# Mutating a minibinder against ribosomal protein eL18

Our target is large ribosomal subunit protein eL18 from Thermoplasma acidophilum.

Here is its sequence: MDVSNKVSRALTQEIETLANISRESGSKLWRDIAERLASRRRGYASVNLSKIDKYAKDGDIIVVPGYVLGVGKISKKVTVGAYKFSKTAMEKLSNSGCAFMNISEIAKDNPKGTNVKIMR

And here is the starting binder: SRREMRRSLLRRRILAAAINMRHALEEGVDLEEAYELMLRELERIRREVLAAGGPSPAEVRRIFDRVMREFARRSDPKMREAIERAMREIAAQQ

Predicted complex (target, then binder):
Amino acid sequence: MDVSNKVSRALTQEIETLANISRESGSKLWRDIAERLASRRRGYASVNLSKIDKYAKDGDIIVVPGYVLGVGKISKKVTVGAYKFSKTAMEKLSNSGCAFMNISEIAKDNPKGTNVKIMR
Amino acid sequence: SRREMRRSLLRRRILAAAINMRHALEEGVDLEEAYELMLRELERIRREVLAAGGPSPAEVRRIFDRVMREFARRSDPKMREAIERAMREIAAQQ
Repeated sequence: MDVSNKVSRALTQEIETLANISRESGSKLWRDIAERLASRRRGYASVNLSKIDKYAKDGDIIVVPGYVLGVGKISKKVTVGAYKFSKTAMEKLSNSGCAFMNISEIAKDNPKGTNVKIMR
Repeated sequence: SRREMRRSLLRRRILAAAINMRHALEEGVDLEEAYELMLRELERIRREVLAAGGPSPAEVRRIFDRVMREFARRSDPKMREAIERAMREIAAQQ
């Protein structure tokens, strides 16, 4: 997987980690996400907290293959993985008792991708 | 179940605090500053969970210890030492 022309070394490592987890676990979900992150940045999702709050249920594991932005409120108790979080999104997620981290850490914790919801 | 959901979320919040410290160190934040931010977040999480009538103090401590030890095992020596130090300081406050 060649990502050298599009992304930082941190993103390259993220993509490689997801691909490796997919290979070891058999999960197609993490491979699909790795391929999305290896593609053009224009194709990255951008999801505001209001959308997460509207569609998620307490206890959900939400993965955004792209950016989580801080518009709106978040009252649901969820775990969110994304490529990047805005500062406002991080503050609101923390204050409302959510967990948030980069996608590969979600995948390390849940290699099969069980009950993961992809949100775009 | 609701209890399992709350324990899983607690576990992930603790994990996220440790991940955030690692990221801060990677971005050049001073070790003592990154450590203090992580410690403050861990104490905040503990207080919020106990105040909400969630798991018992003993169960919260067991989850904290388990997550932090597991993360430390996967970490470089510098991060591992910081994690183990935080565990000792939190334990001493109880």

Every structure and binding effect we discuss comes from computed models of the complex, and none has been measured.

## L9Q and E41N

We begin with two mutations at once. L9, on the binder's first helix, rests against the target's K77 and C98, while E41, on the second helix, hydrogen bonds to the target's S94.

In terms of predicted binding, the pair is a large setback from the starting design, which remains our template, the best design so far. The mutant cannot be placed reliably on the target. Making a nonpolar contact polar could be responsible, as could shortening a hydrogen-bonding side chain, and we cannot separate the two.

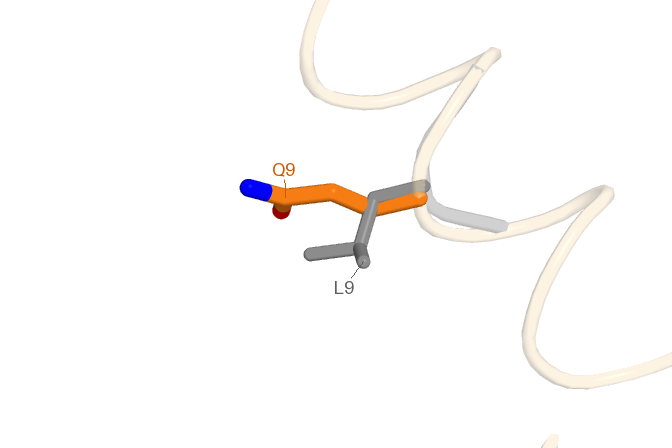
L9Q, with the old binder laid onto the new pose, the old side chain in gray and the new in orange; target residues, blue in these close-ups, are too distant here to be drawn. These views use one predicted model apiece and draw its polar contacts as dashes; the text counts only contacts that most of the models share.

## H23A

Next, take H23 on the binder's first helix, which only grazes the target's N102. With H23A present, the binder's hold is expected to tighten, and this becomes the template.

Alanine makes no lasting contact, and binder L15 also loses touch with target M101, so the contacts don't explain the gain. Perhaps the histidine ring is a little bulky for this spot.

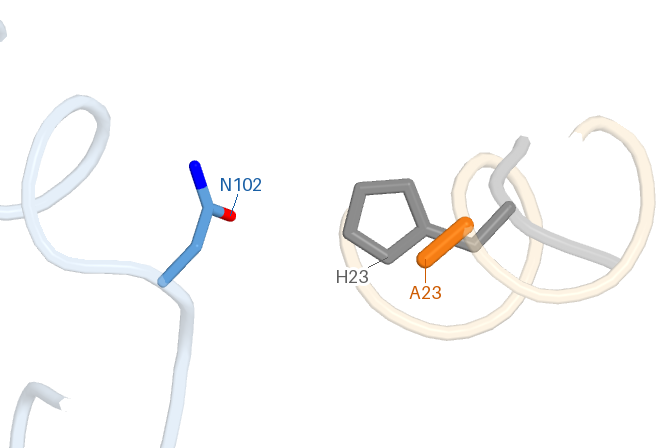
H23A beside the target's N102.

## R74E

R74, on the binder's third helix, forms a salt bridge with target E105 but also lies near the positive charge of target K108. What if we reverse its charge?

The R74E variant's affinity is estimated to be close to the template's, so we keep arginine. Glutamate finds no steady partner, while binder E27 picks up a salt bridge to target K84. An attraction and a repulsion disappear together, and the changes may roughly cancel.

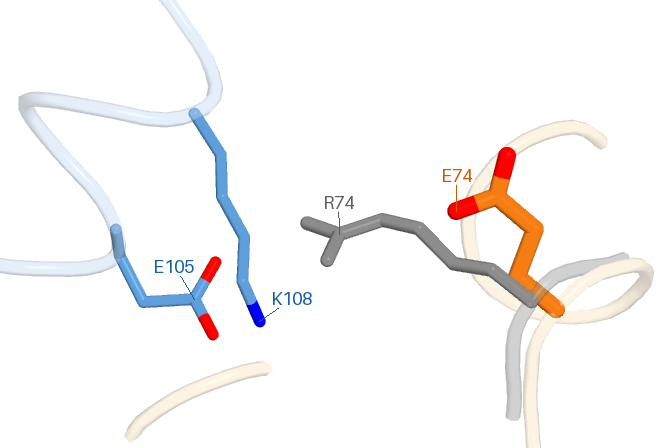
R74E with the target's E105 and K108.

## R12S

Back on the first helix, binder R12 lies against the target's I61 and T79, hydrogen bonds to T79 and forms a salt bridge with D109. The computed effect of R12S on binding is a large reduction, and the template stays.

No dependable binding position emerges for this mutant. Arginine offers a long stem for packing and a charged tip for pairing, and serine is probably too short to replace either.

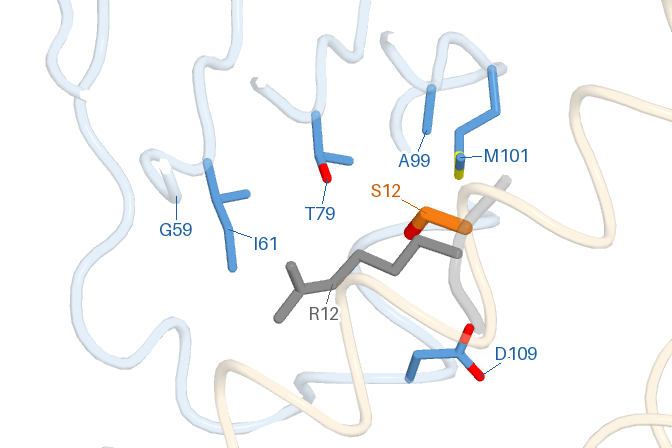
R12S among the target's G59, I61, T79, A99, M101 and D109.

## G54D

G54 sits in a binder loop, with no regular contact with the target. Following G54D, the binder is predicted to bind slightly more tightly, and we carry the mutation forward.

Aspartate doesn't engage the target either, so the contacts offer no reason for this small gain.

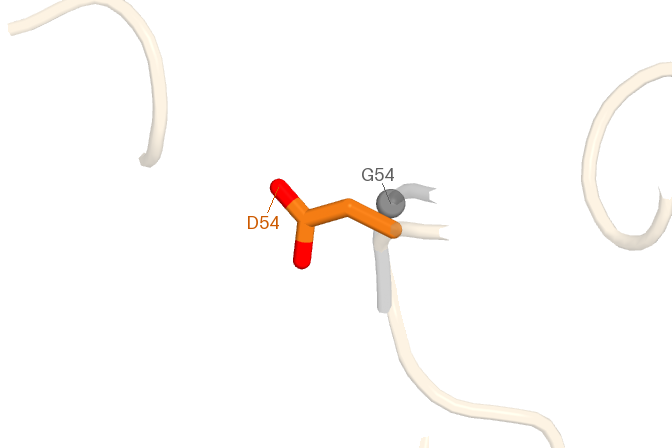
G54D, with no target residue near enough to draw.

## M87R

On the binder's fourth helix, M87 has no steady partner on the target. For modelled binding, M87R is neither a gain nor a loss, and the template keeps methionine.

The new arginine also stays out of the interface. Binder R74 shows up beside target E105 and K108 again, an arrangement that comes and goes between models.

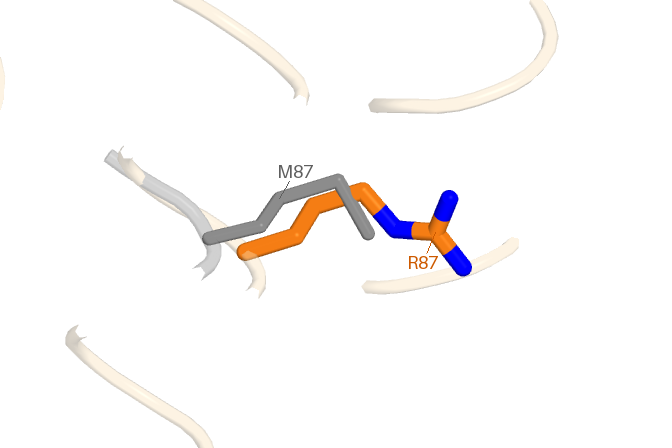
M87R, with no target residue within drawing distance.

## A23N

Now we return to binder position 23, where alanine makes no lasting contact. Provided A23N is present, the hold on the target is predicted to tighten, giving us a new template.

Asparagine hydrogen bonds to target N102, and binder R74 again sits by target E105 and K108. A compact polar side chain seems to suit this spot, though that doesn't establish the hydrogen bond itself as the cause.

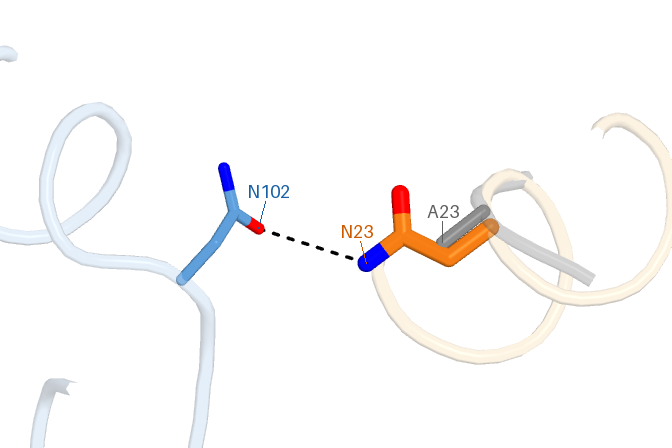
A23N beside the target's N102.

## N20H and A58E

This step pairs two mutations. N20, on the binder's first helix, leans on target F100 and hydrogen bonds to its backbone. A58, on the third helix, has no stable contact with the target.

The double mutant's affinity is estimated to be slightly higher than the template's, and both mutations go forward. Histidine preserves the packing and the backbone hydrogen bond, while E58 stays clear of the target. The ring may fit F100 a little better, but we can't credit either mutation alone.

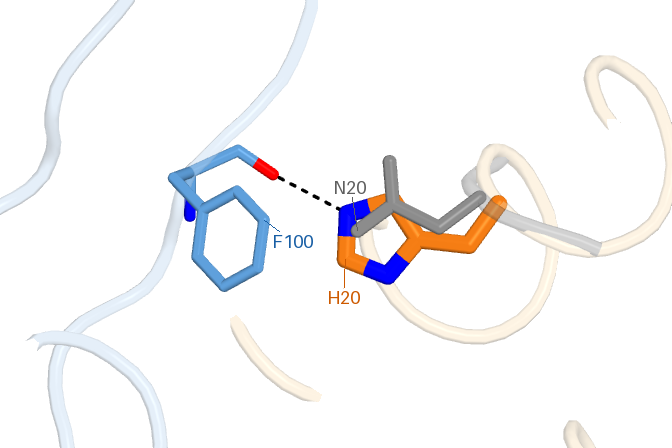
N20H beside the target's F100.

## M5F and H20L

Near the start of the first helix, binder M5 nestles against target D58 and G59. It becomes phenylalanine, while H20, the binder's partner for F100, becomes leucine. Judged against the template, the predicted effect is a reduction in binding, so we keep neither.

F5 retains methionine's contacts and adds target K77, and the second helix gains contacts with target S94. But L20 lets go of F100, and binder N23 loses its hydrogen bond to N102. Leucine's side chain cannot hydrogen bond, which makes H20L the likelier cause, although it isn't tested alone.

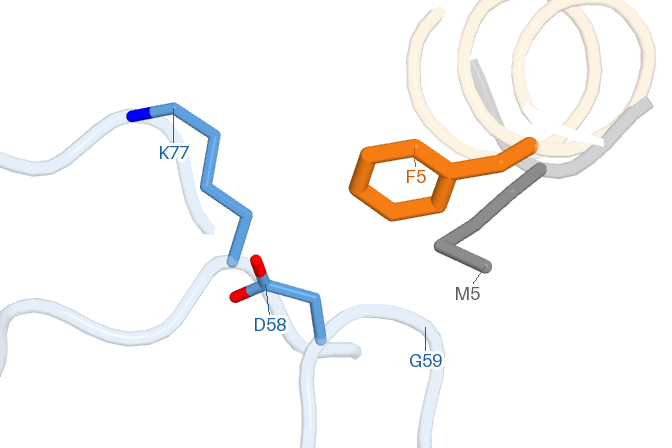
M5F with the target's D58, G59 and K77.

## L25R and E27V

At the far end of the first helix, binder L25 has no consistent target contact, and E27 just brushes target K6. After L25R and E27V, the binder is expected to bind about as tightly as the template, which we retain.

Neither new side chain engages the target. Elsewhere, binder R2 gains a salt bridge to target D58 and binder R44 settles against target S94, so extra contacts in a model need not mean a better design.

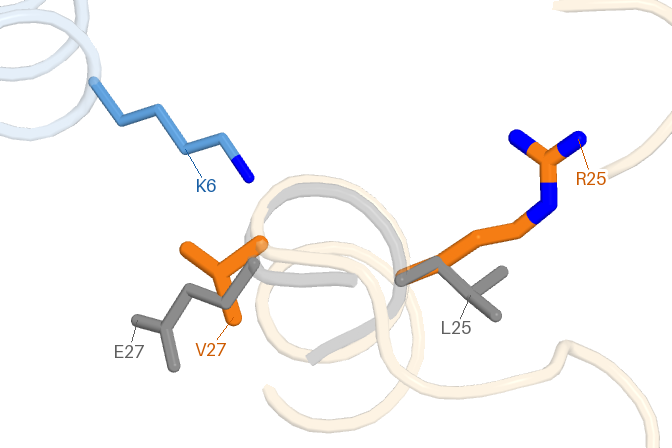
E27V and L25R with the target's K6.

## N23F

Binder N23 hydrogen bonds to target N102. Suppose we put an aromatic ring there. In terms of predicted binding, N23F is a slight move backward, and asparagine stays.

Phenylalanine rests on N102 without the hydrogen bond, while binder L15 regains target M101 and binder R44 bonds to the backbone of target S94. Together with the original histidine, this suggests that rings suit the position less well than compact side chains.

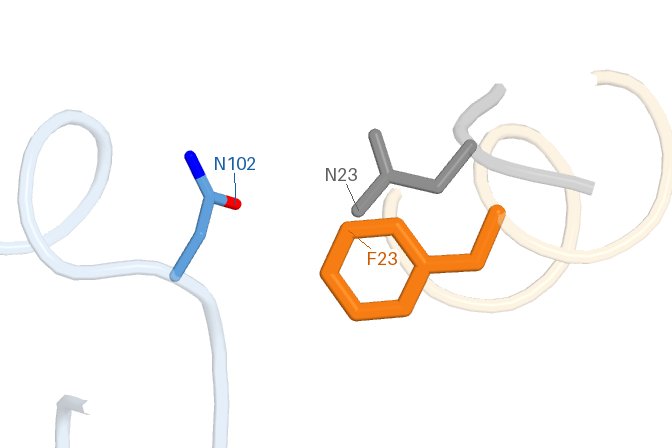
N23F beside the target's N102.

## M5N

Here binder M5, which lies against target D58 and G59, becomes shorter and polar. With M5N in place, the modelled grip is about the same, and the template is unchanged.

Asparagine reaches only G59. Binder L9 adds contact with target C98 and binder R12 a hydrogen bond to target T79, while R74 leaves its charged neighbors on the target. Apparently position 5 doesn't require methionine.

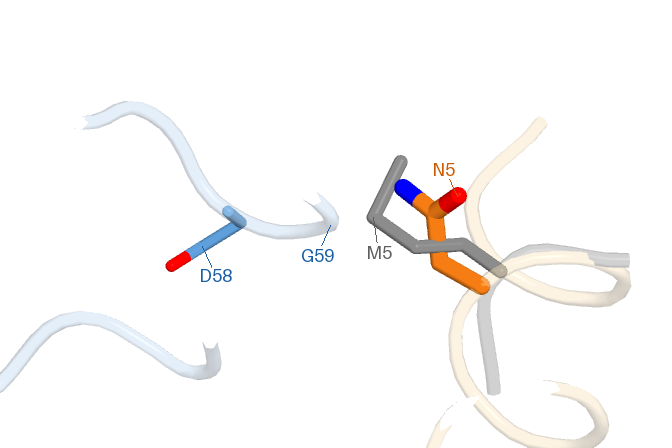
M5N with the target's D58 and G59.

## A16V and H20V

In the middle of the first helix, binder A16 lightly contacts target F100 and M101. One turn along, H20 rests on F100 and bonds to its backbone. With valine at both positions, affinity is estimated to be far lower than the template's, and we drop the pair.

The prediction gives no trustworthy arrangement of the complex. Branched valine might crowd the space that alanine occupies, it cannot replace histidine's hydrogen bond, and it is a relatively poor helix former. Any of these could contribute.

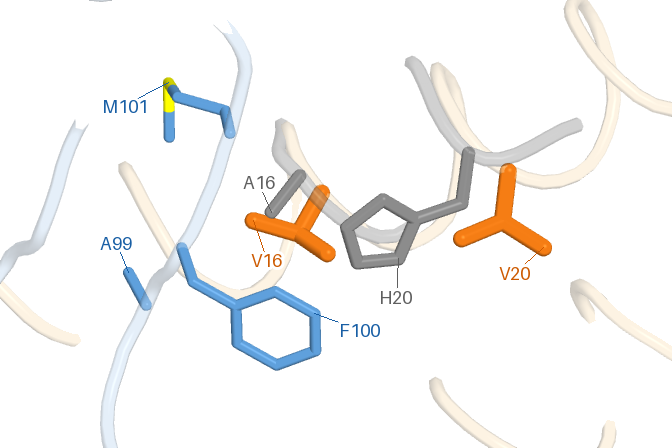
A16V and H20V with the target's A99, F100 and M101.

## N23T

Now threonine replaces binder N23, the hydrogen-bonding partner of target N102. The computed effect of N23T on binding is neutral, and we stay with asparagine.

Threonine has no persistent target contact, and binder M5 slips off target D58. Notice that the hydrogen bond to N102 appears dispensable. Modest size and polarity may matter more than that particular bond.

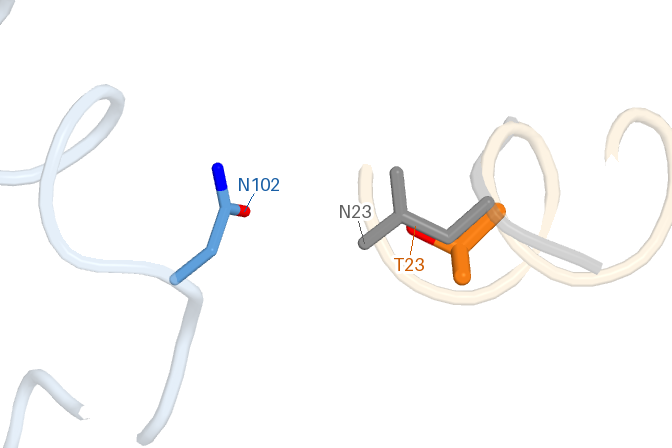
N23T beside the target's N102.

## L9W and R44Y

In the template, binder L9 lies against target K77, and R44, on the second helix, both touches and hydrogen bonds to target N95. Following L9W and R44Y, the binder is predicted to bind far less tightly, so neither is kept.

Tryptophan holds on to K77 and bonds to the backbone of target G97, but tyrosine hardly reaches N95. Binder A16 and E48 gain contacts with target A99 and K77, respectively, while binder M5 and R13 lose theirs with target D58 and C98. The bulky tryptophan may shift the first helix, or losing arginine may be costly; this step can't tell us which.

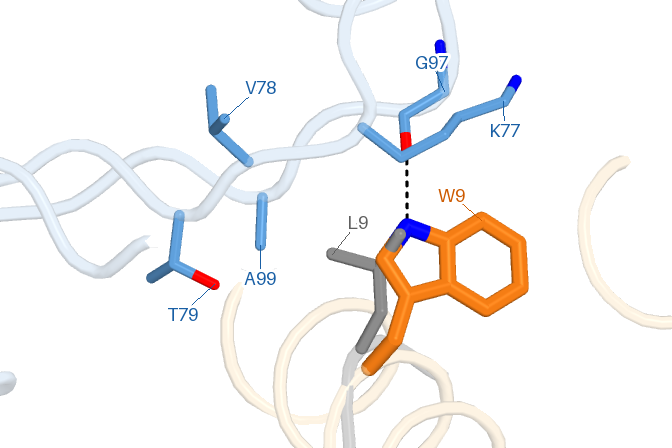
L9W with the target's K77, V78, T79, G97 and A99.

## N20H, H23N, G54D and A58E together

The best design overall carries these four mutations and is predicted to bind far better than the start, with a confidently modelled interface.

Here is its sequence: SRREMRRSLLRRRILAAAIHMRNALEEGVDLEEAYELMLRELERIRREVLAAGDPSPEEVRRIFDRVMREFARRSDPKMREAIERAMREIAAQQ

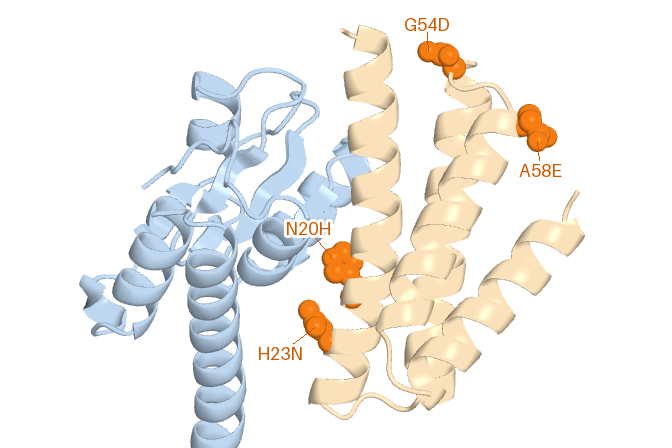
The whole final complex, with the target in pale blue, the binder in pale orange and the side chains that differ from the start as orange spheres.

So what does this target want? The predictions favor an interface carried by the binder's first helix. The clearest case is arginine at position 12, long enough to lie on target I61 and T79 and pair with D109. Around it, binder R13 covers target G97 through A99, binder I19 meets target M101 and E105, and binder R11 and R22 pair with the target's acidic D109 and E105, although these four are never varied.

At binder position 20, the models favor histidine or asparagine, which can hydrogen bond to the target's F100 backbone. At 23 they favor something compact and polar, such as asparagine or threonine, over a ring. Positions 5, 25, 27, 74 and 87 each tolerate a change, and the acidic residues at 54 and 58 accompany slight gains without contacting the target.

The predictions argue against cutting R12 down to a small residue. They also favor keeping L9, A16, E41 and R44 and avoiding aliphatic side chains at 20, with the caution that this evidence comes from paired mutations.